# Side-chain changes in a minibinder against a Paracoccus HTH protein

The target is an HTH domain-containing protein from Paracoccus.

Target sequence: MPYEPNGPGWKRGATSADAAAKIAPRAETLRQMALDALRAAGEPMTADEIAARLRMDRLSIRPRISELKSAGRVVDSGQRGKTQAGKNAVRWRIAGAGGANHG

Starting binder: SEEEYWEAEMVIPIPKGKTESDYVDKVIDIVKAVLAENGVEIVGKNIESYEDEDGNLYISVDFEFIRRSIIEAMLEALRKEFGDNVELEMRKFQ

Here is the predicted structure of the unmutated complex.
């Protein structure tokens, strides 16, 4: 069995748990900011469009959208928009919005 | 005092004639296996498919909070399964 480079048997300090504790409050704040951006825009957006609106990196926002989707807070709007790289991606909308009017 | 952490995107091209569903479960399984082997729980991740202007499909695996050594192990595992065309973009987390 090869040596585990970051096995859980190490004493306190530089572990995934320490890192998670620093990230969790940030993630909650960013999820709320993403929802606020969707509300303010009044239209569906890709994660990258949300990131651009917030002046933040796409890699900080994409996981927040994934978390919101998993929690049922955002859904696929049926619309498509662009990633930062110009690829077509899902535009997300806040769950429970009036979907019949969006086609 | 703090460990170095990174943001990373790995992009897996889907061959013509295949769909996202043909690949996504394997990608998820590989991601989970590499994280488990290294004893790491990732706070932020996203796995999503994209389409370019020519209709080519890609799966992006995004991480907000991952160590460099685990990125390297992940890329190696993904390339072993899907080929050398798996691309990596990364930057230091801050």
């Amino acid at each position: 069995m090869p040596y585990e480079p970051n096995g859980p048997g190490w004493k306190r300090g530089a572990t995934s748990a320490d890192a998670a504790a620093k990230i969790a409050p940030r993630a909650e704040t960013l999820r709320q900011m993403a929802l606020d951006a969707l509300r303010a825009a009044g239209e569906p957006m890709t994660a990258d469009e949300i990131a651009a609106r917030l002046r933040m990196d796409r890699l900080s926002i994409r996981p927040r959208i994934s978390e919101l989707k998993s929690a049922g807070r955002v859904v696929d709007s049926g619309q498509r928009g662009k990633t930062q790289a110009g690829k077509n991606a899902v535009r997300w909308r806040i769950a429970g919005a009036g979907g019949a009017n969006h086609g | 005092s703090e460990e170095e952490y990174w943001e990373a995107e790995m992009v897996i091209p889907i061959p013509k004639g295949k769909t996202e569903s043909d690949y996504v479960d394997k990608v998820i399984d590989i991601v989970k296996a590499v994280l488990a082997e290294n004893g790491v729980e990732i706070v932020g991740k996203n796995i999503e498919s994209y389409e370019d202007e020519d209709g080519n499909l890609y799966i992006s695996v995004d991480f907000e909070f991952i160590r460099r050594s685990i990125i390297e192990a992940m890329l190696e595992a993904l390339r072993k399964e899907f080929g050398d065309n798996v691309e990596l973009e990364m930057r230091k987390f801050q």

All structures and binding outcomes here are computed predictions, not measurements.

1. The starting binder is the first template, the design to beat. What happens when it takes Glu37Lys, Asn46Asp, Tyr50Ser and Arg67Asp? Prediction: Computed binding goes down sharply, and the mutant cannot be placed reliably. In the template, Asn46 rests against target Arg62 and Ser66, and Tyr50 against target Thr83, Lys87 and Ala89. Serine may be too short to cover the latter patch, though any of the changes could contribute.

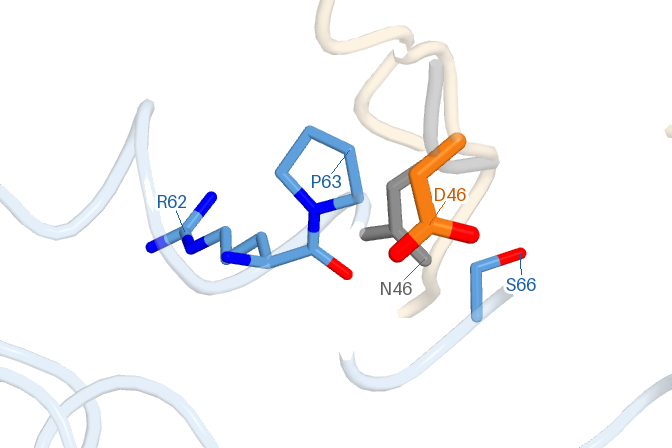
Asn46Asp overlaid on the template's pose, with the old side chain gray, the new one orange and target Arg62, Pro63 and Ser66 blue. Throughout, dashed lines are the polar contacts of just the one model drawn; the text counts only contacts that most of the models share.

2. How does the template respond to Gly44Ala and Ser60Thr? Prediction: The mutant underperforms badly in silico, with no dependable pose. Binder Gly44 originally grazes target Pro63, Arg64 and Glu67, while binder Ser60 brushes target Arg62. Each change adds a methyl group, so one site or both may lack room.

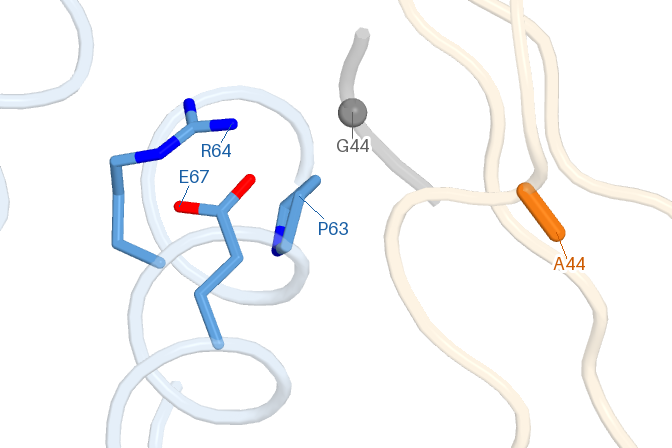
Gly44Ala overlaid on the template's pose, beside target Pro63, Arg64 and Glu67.

3. What follows from Glu48Ala and Glu64Val? Prediction: The mutant is far less likely to bind, by the model, and its placement is uncertain. Valine cannot keep binder Glu64's salt bridges to target Arg26 and Arg64. That probably matters more than binder Glu48's faint contact with target Val90 and Trp92.

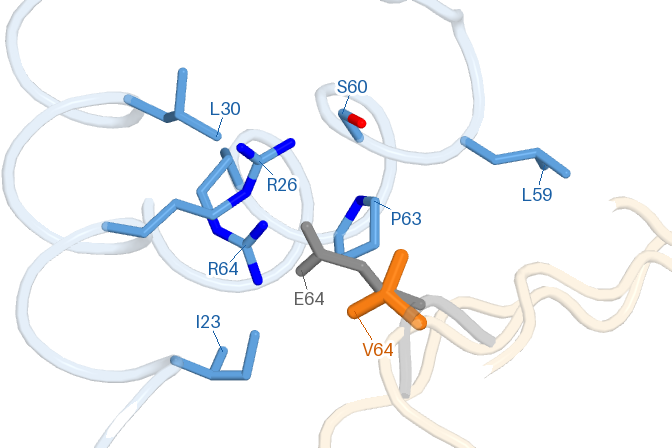
Glu64Val overlaid on the template's pose, near target Arg26, Ser60 and Arg64.

4. What do Val40Ala, Lys45Met, Asn46Asp and Tyr50Glu do together? Prediction: Computed binding goes up, and this mutant becomes the template. Binder Glu50 still lies against target Thr83 and Lys87, and trades contact with target Ala89 for a salt bridge to Arg62. Binder Asp46 and Met45 keep their predecessors' contacts, Ala40 has no lasting one, and Glu7 loses its hydrogen bond to target Ser60. Added acids plausibly suit this basic patch, but no single change can take the credit.

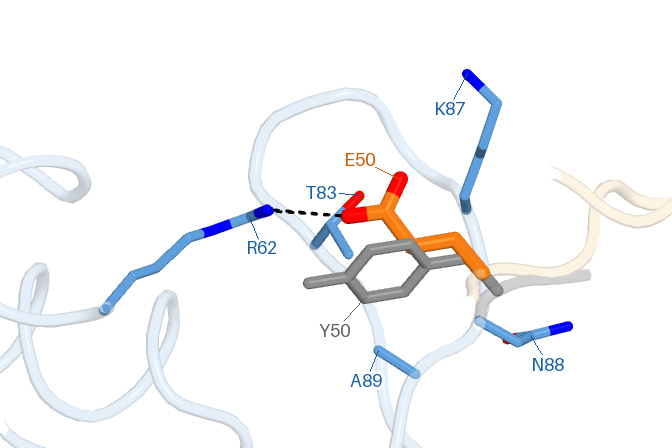
Tyr50Glu with target Arg62, Thr83, Lys87 and Ala89.

5. How does a mutant with Val24Met and Asp62Ser fare? Prediction: It outperforms the template in silico and replaces it. Binder Asp62 had packed against target Leu59 and paired with target Arg62, whereas serine only skims them. Binder position 24 stays off the interface. These contacts do not explain the gain.

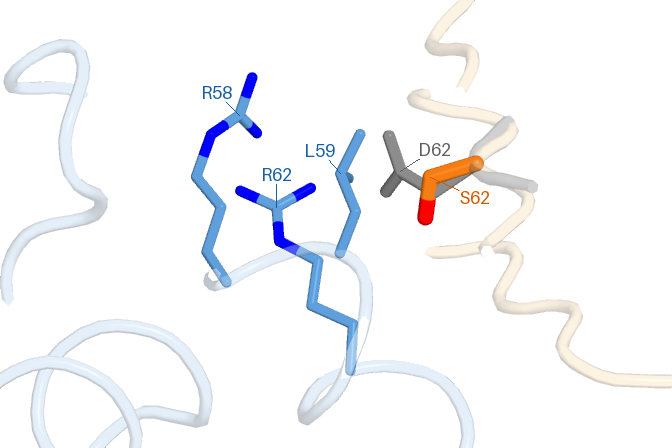
Asp62Ser with target Arg58, Leu59 and Arg62.

6. What is the effect of Glu7Leu, Ala36Lys and Val43Leu? Prediction: Predicted affinity is higher, and all three carry forward. Binder Glu7 had put a negative charge near target Asp57; leucine packs against that residue and keeps contact with target Leu59. Binder Leu43 reaches target Ala20 as well as Ile23, while binder Lys36 makes no lasting contact. Nearby, binder Glu9 gains packing with target Leu59, and binder Phe93 with target Arg26. Less repulsion and more nonpolar contact may both help.

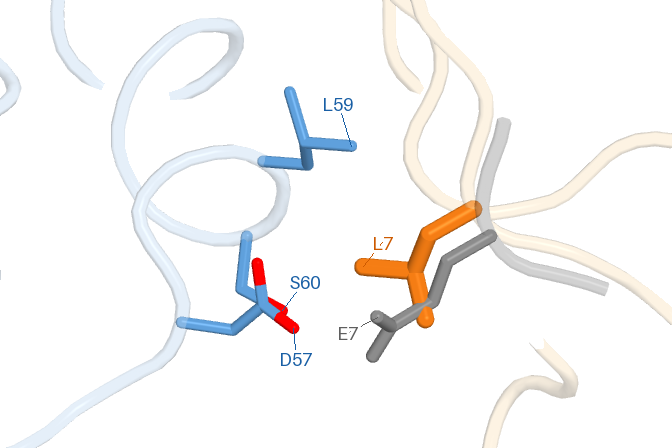
Glu7Leu with target Asp57, Leu59 and Ser60.

7. Where do Glu50Gln and Arg67Asn lead? Prediction: Computed binding is about level, so the template stays. Binder Gln50 loses the salt bridge to target Arg62 but still meets target Thr83 and Lys87, suggesting that this position need not be charged. Binder position 67 gives up a glancing contact with target Ser16.

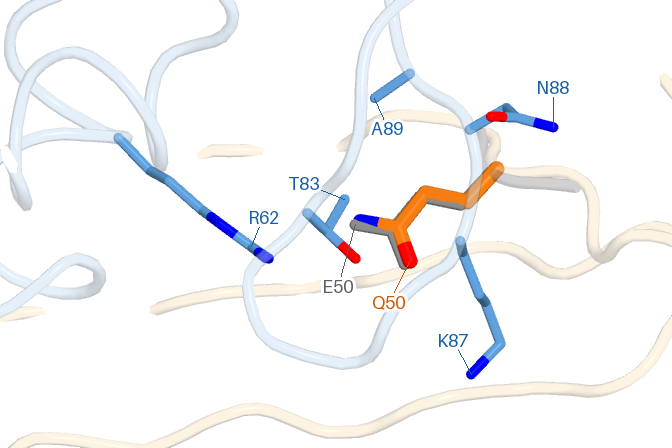
Glu50Gln with target Arg62, Thr83 and Lys87.

8. What comes of Leu7Ala, Asn38Ala and Glu50Tyr? Prediction: They are predicted to diminish binding greatly. The pose moves, and binder Ala7 touches target Leu59 but no longer Asp57. Binder Tyr50 regains target Ala89 and contacts target Arg62 without a salt bridge. Binder position 38 is off the interface, so the shorter residue at 7 or the bulky ring at 50 is the likelier cause.

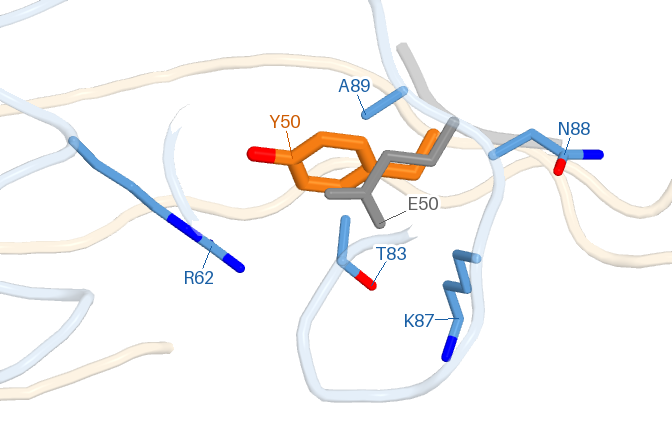
Glu50Tyr with target Arg62, Thr83, Lys87 and Ala89.

9. How do Gly39Ala, Leu43Tyr, Asp46Glu and Phe65Ile affect the design? Prediction: Predicted affinity is lower. In a shifted pose, binder Tyr43 adds contact with target Ala19 and a backbone hydrogen bond to target Arg64, and binder Glu46 pairs with target Arg62. However, binder Ile65 loses phenylalanine's hold on target Ala19 and Ile23, and binder Glu64 parts from target Arg26 and Ser60. The new contacts apparently fail to repay these losses.

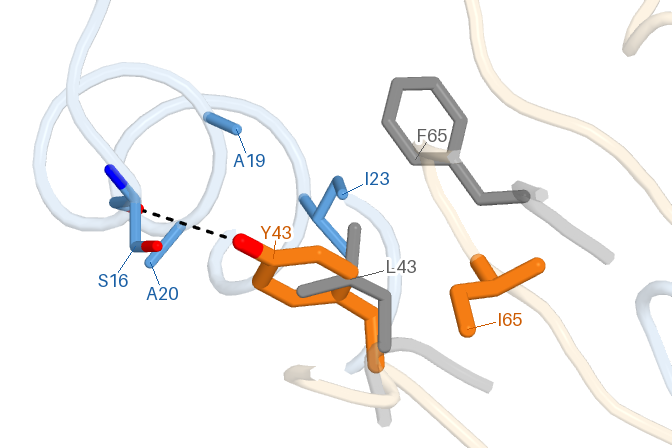
Leu43Tyr and Phe65Ile with target Ser16, Ala19, Ala20 and Ile23.

10. What if the template takes Phe65Leu, Arg67Glu, Arg91Gly and Lys92Pro? Prediction: Computed binding goes down steeply. The binder shifts, its Leu65 only grazes target Ile23, and its Gly91 cannot form arginine's salt bridge to target Asp57. Glycine and proline side by side may also disrupt the binder's last strand.

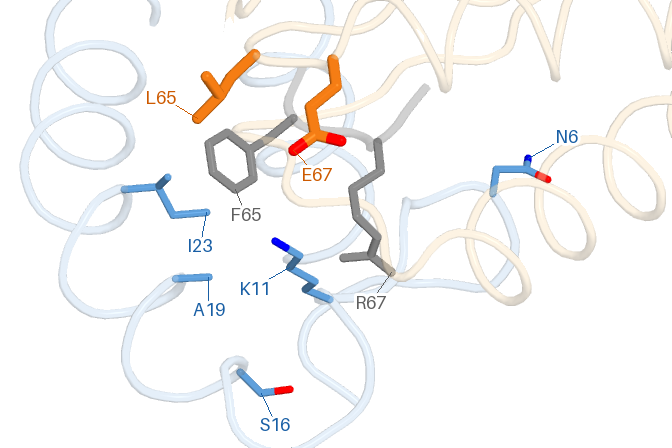
Phe65Leu and Arg67Glu with target Ser16, Ala19 and Ile23.

11. What results from Met90Arg and Arg91Ser? Prediction: This mutant is less likely to bind, by the model. Binder Ser91 scarcely reaches target Asp57, and the new Arg90 finds no target partner, perhaps because neighbouring strand residues point opposite ways. The pose moves, and binder Tyr5 leaves target Ala19. The missing salt bridge is a plausible cause.

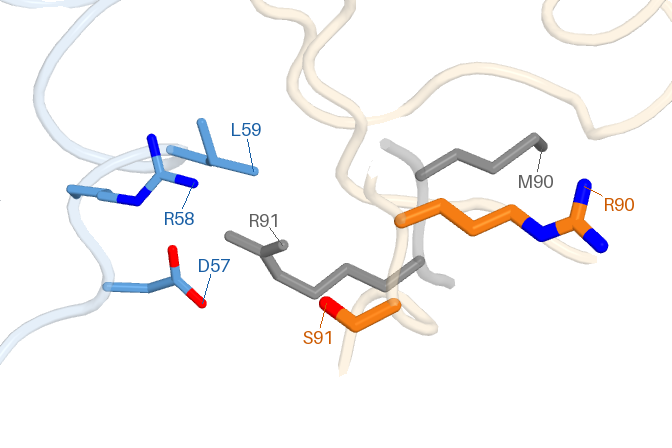
Arg91Ser and Met90Arg with target Asp57, Arg58 and Leu59.

12. How does a mutant with Ile42Leu and Arg68Lys compare? Prediction: It roughly matches the template in silico and is not kept. Binder Leu42 picks up target Trp10 in an altered pose, while binder position 68 remains off the interface. The added contact brings no evident net benefit.

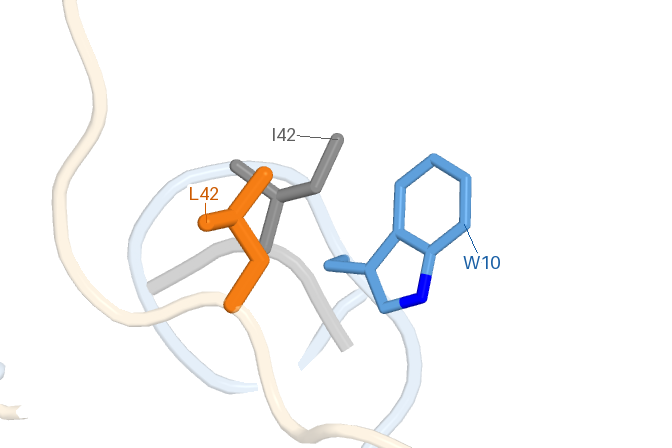
Ile42Leu with target Trp10.

13. What happens with Gly44Asp, Glu48Ser, Glu50Asp and Arg91Leu? Prediction: Predicted affinity is much lower, and no trustworthy pose emerges. Leucine cannot keep binder Arg91's salt bridge to target Asp57, and binder Asp50 has less reach toward target Thr83 and Lys87. A side chain at binder position 44 may also crowd target Pro63 and Arg64. These effects cannot be separated.

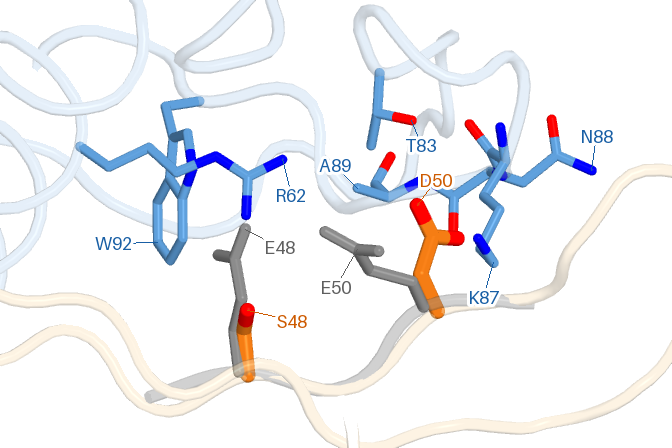
Glu50Asp and Glu48Ser overlaid on the template's pose, near target Arg62, Thr83, Lys87 and Trp92.

14. What do Leu7Pro, Ala8Lys and Phe93Trp bring? Prediction: The mutant underperforms by a wide margin in silico. Binder Pro7, ill suited to a strand, loses target Asp57 and Leu59, and binder Lys8 sits near the like charge of target Arg58. In the displaced pose, binder Trp93 meets target Pro8 instead of Ile23 and Arg26, and binder Glu9 loses target Leu59 and Arg62. All three changes could contribute.

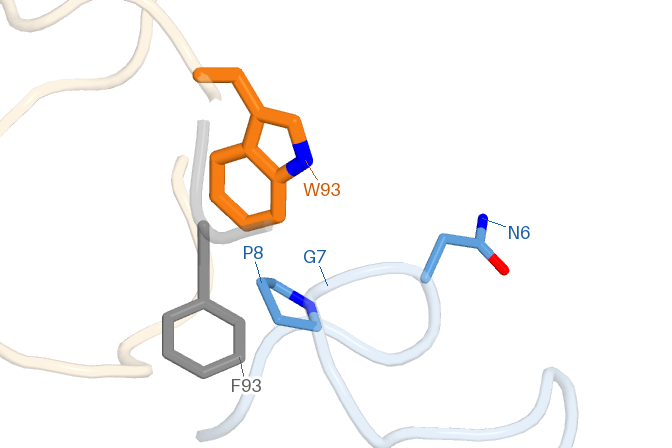
Phe93Trp near target Asn6, Gly7 and Pro8, with the template overlaid on the mutant's pose.

15. How does the design fare with Glu2Arg, Gly39Val, Gly44Lys and Asp52Glu? Prediction: It is much less likely to bind, by the model, and has no reliable placement. In the template, Gly44 skims target Pro63 and Arg64, and Asp52 skims target Lys87 and Asn88. Alanine, aspartate and lysine at binder position 44 all accompany large losses, suggesting a tight space, although none is tested alone.

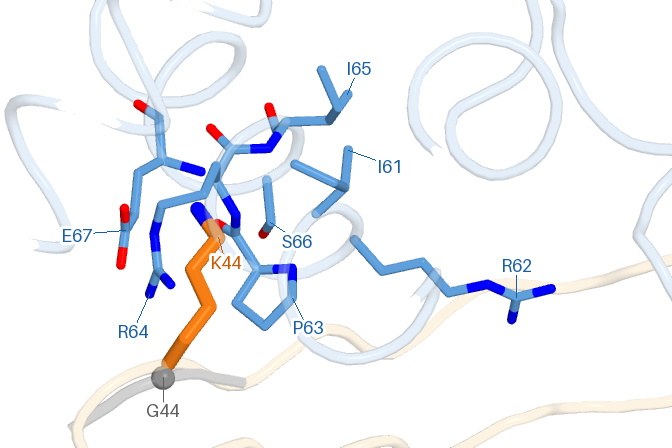
Gly44Lys overlaid on the template's pose, beside target Pro63, Arg64 and Glu67.

16. What is the outcome of Glu3Asn and Arg67His? Prediction: Predicted affinity is essentially unchanged, and the template stands. Binder position 3 swaps packing against target Thr15 for a light touch on Lys11. Binder position 67 leaves target Ser16, and binder Tyr5 leaves target Ala19. These loop contacts seem dispensable.

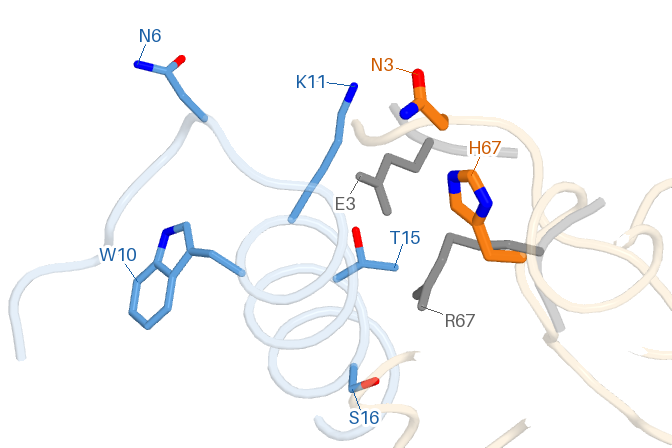
Glu3Asn and Arg67His with target Lys11, Thr15 and Ser16.

The best design is mutant 6, which also carries the changes from mutants 4 and 5. Its modelled interface is confident, and its predicted affinity is far higher than the starting binder's.

Final binder: SEEEYWLAEMVIPIPKGKTESDYMDKVIDIVKAVLKENGAEILGMDIESEEDEDGNLYISVSFEFIRRSIIEAMLEALRKEFGDNVELEMRKFQ

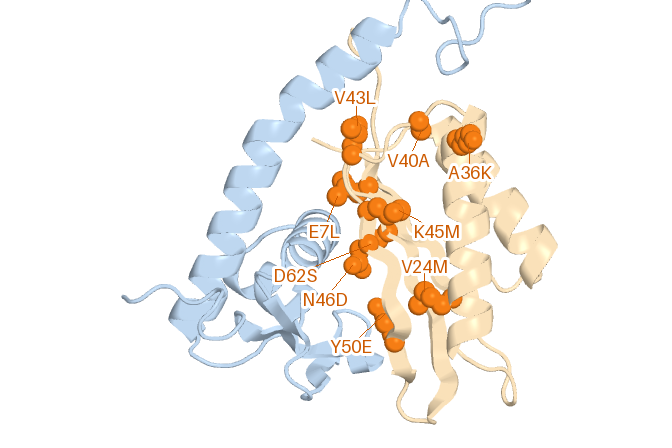
The final complex, with the target pale blue, the binder pale orange and side chains that differ from the start as orange spheres.

The predictions favor a binder that meets the target's arginines with acids: Glu9 for target Arg58 and Arg62, Glu89 for target Arg58, and Glu64 for target Arg26 and Arg64. Binder Arg91 supplies the opposite charge for target Asp57. Binder Asp46 lies against target Arg62 and Ser66, while glutamate or glutamine at binder position 50 covers target Thr83 and Lys87, beside the backbone hydrogen bond from binder Glu51 to target Asn88.

They also favor nonpolar binder side chains at four sites: Leu7 against target Asp57 and Leu59, and Leu43, Phe65 and Phe93 around target Ile23. Since changes always come in groups, each preference is an inference. With that caution, the predictions argue against replacing binder Gly44, giving up its Glu64, Phe65 or Arg91, shortening its residues 7 or 50, putting proline in its strands, or setting like charges beside target Asp57 and Arg58.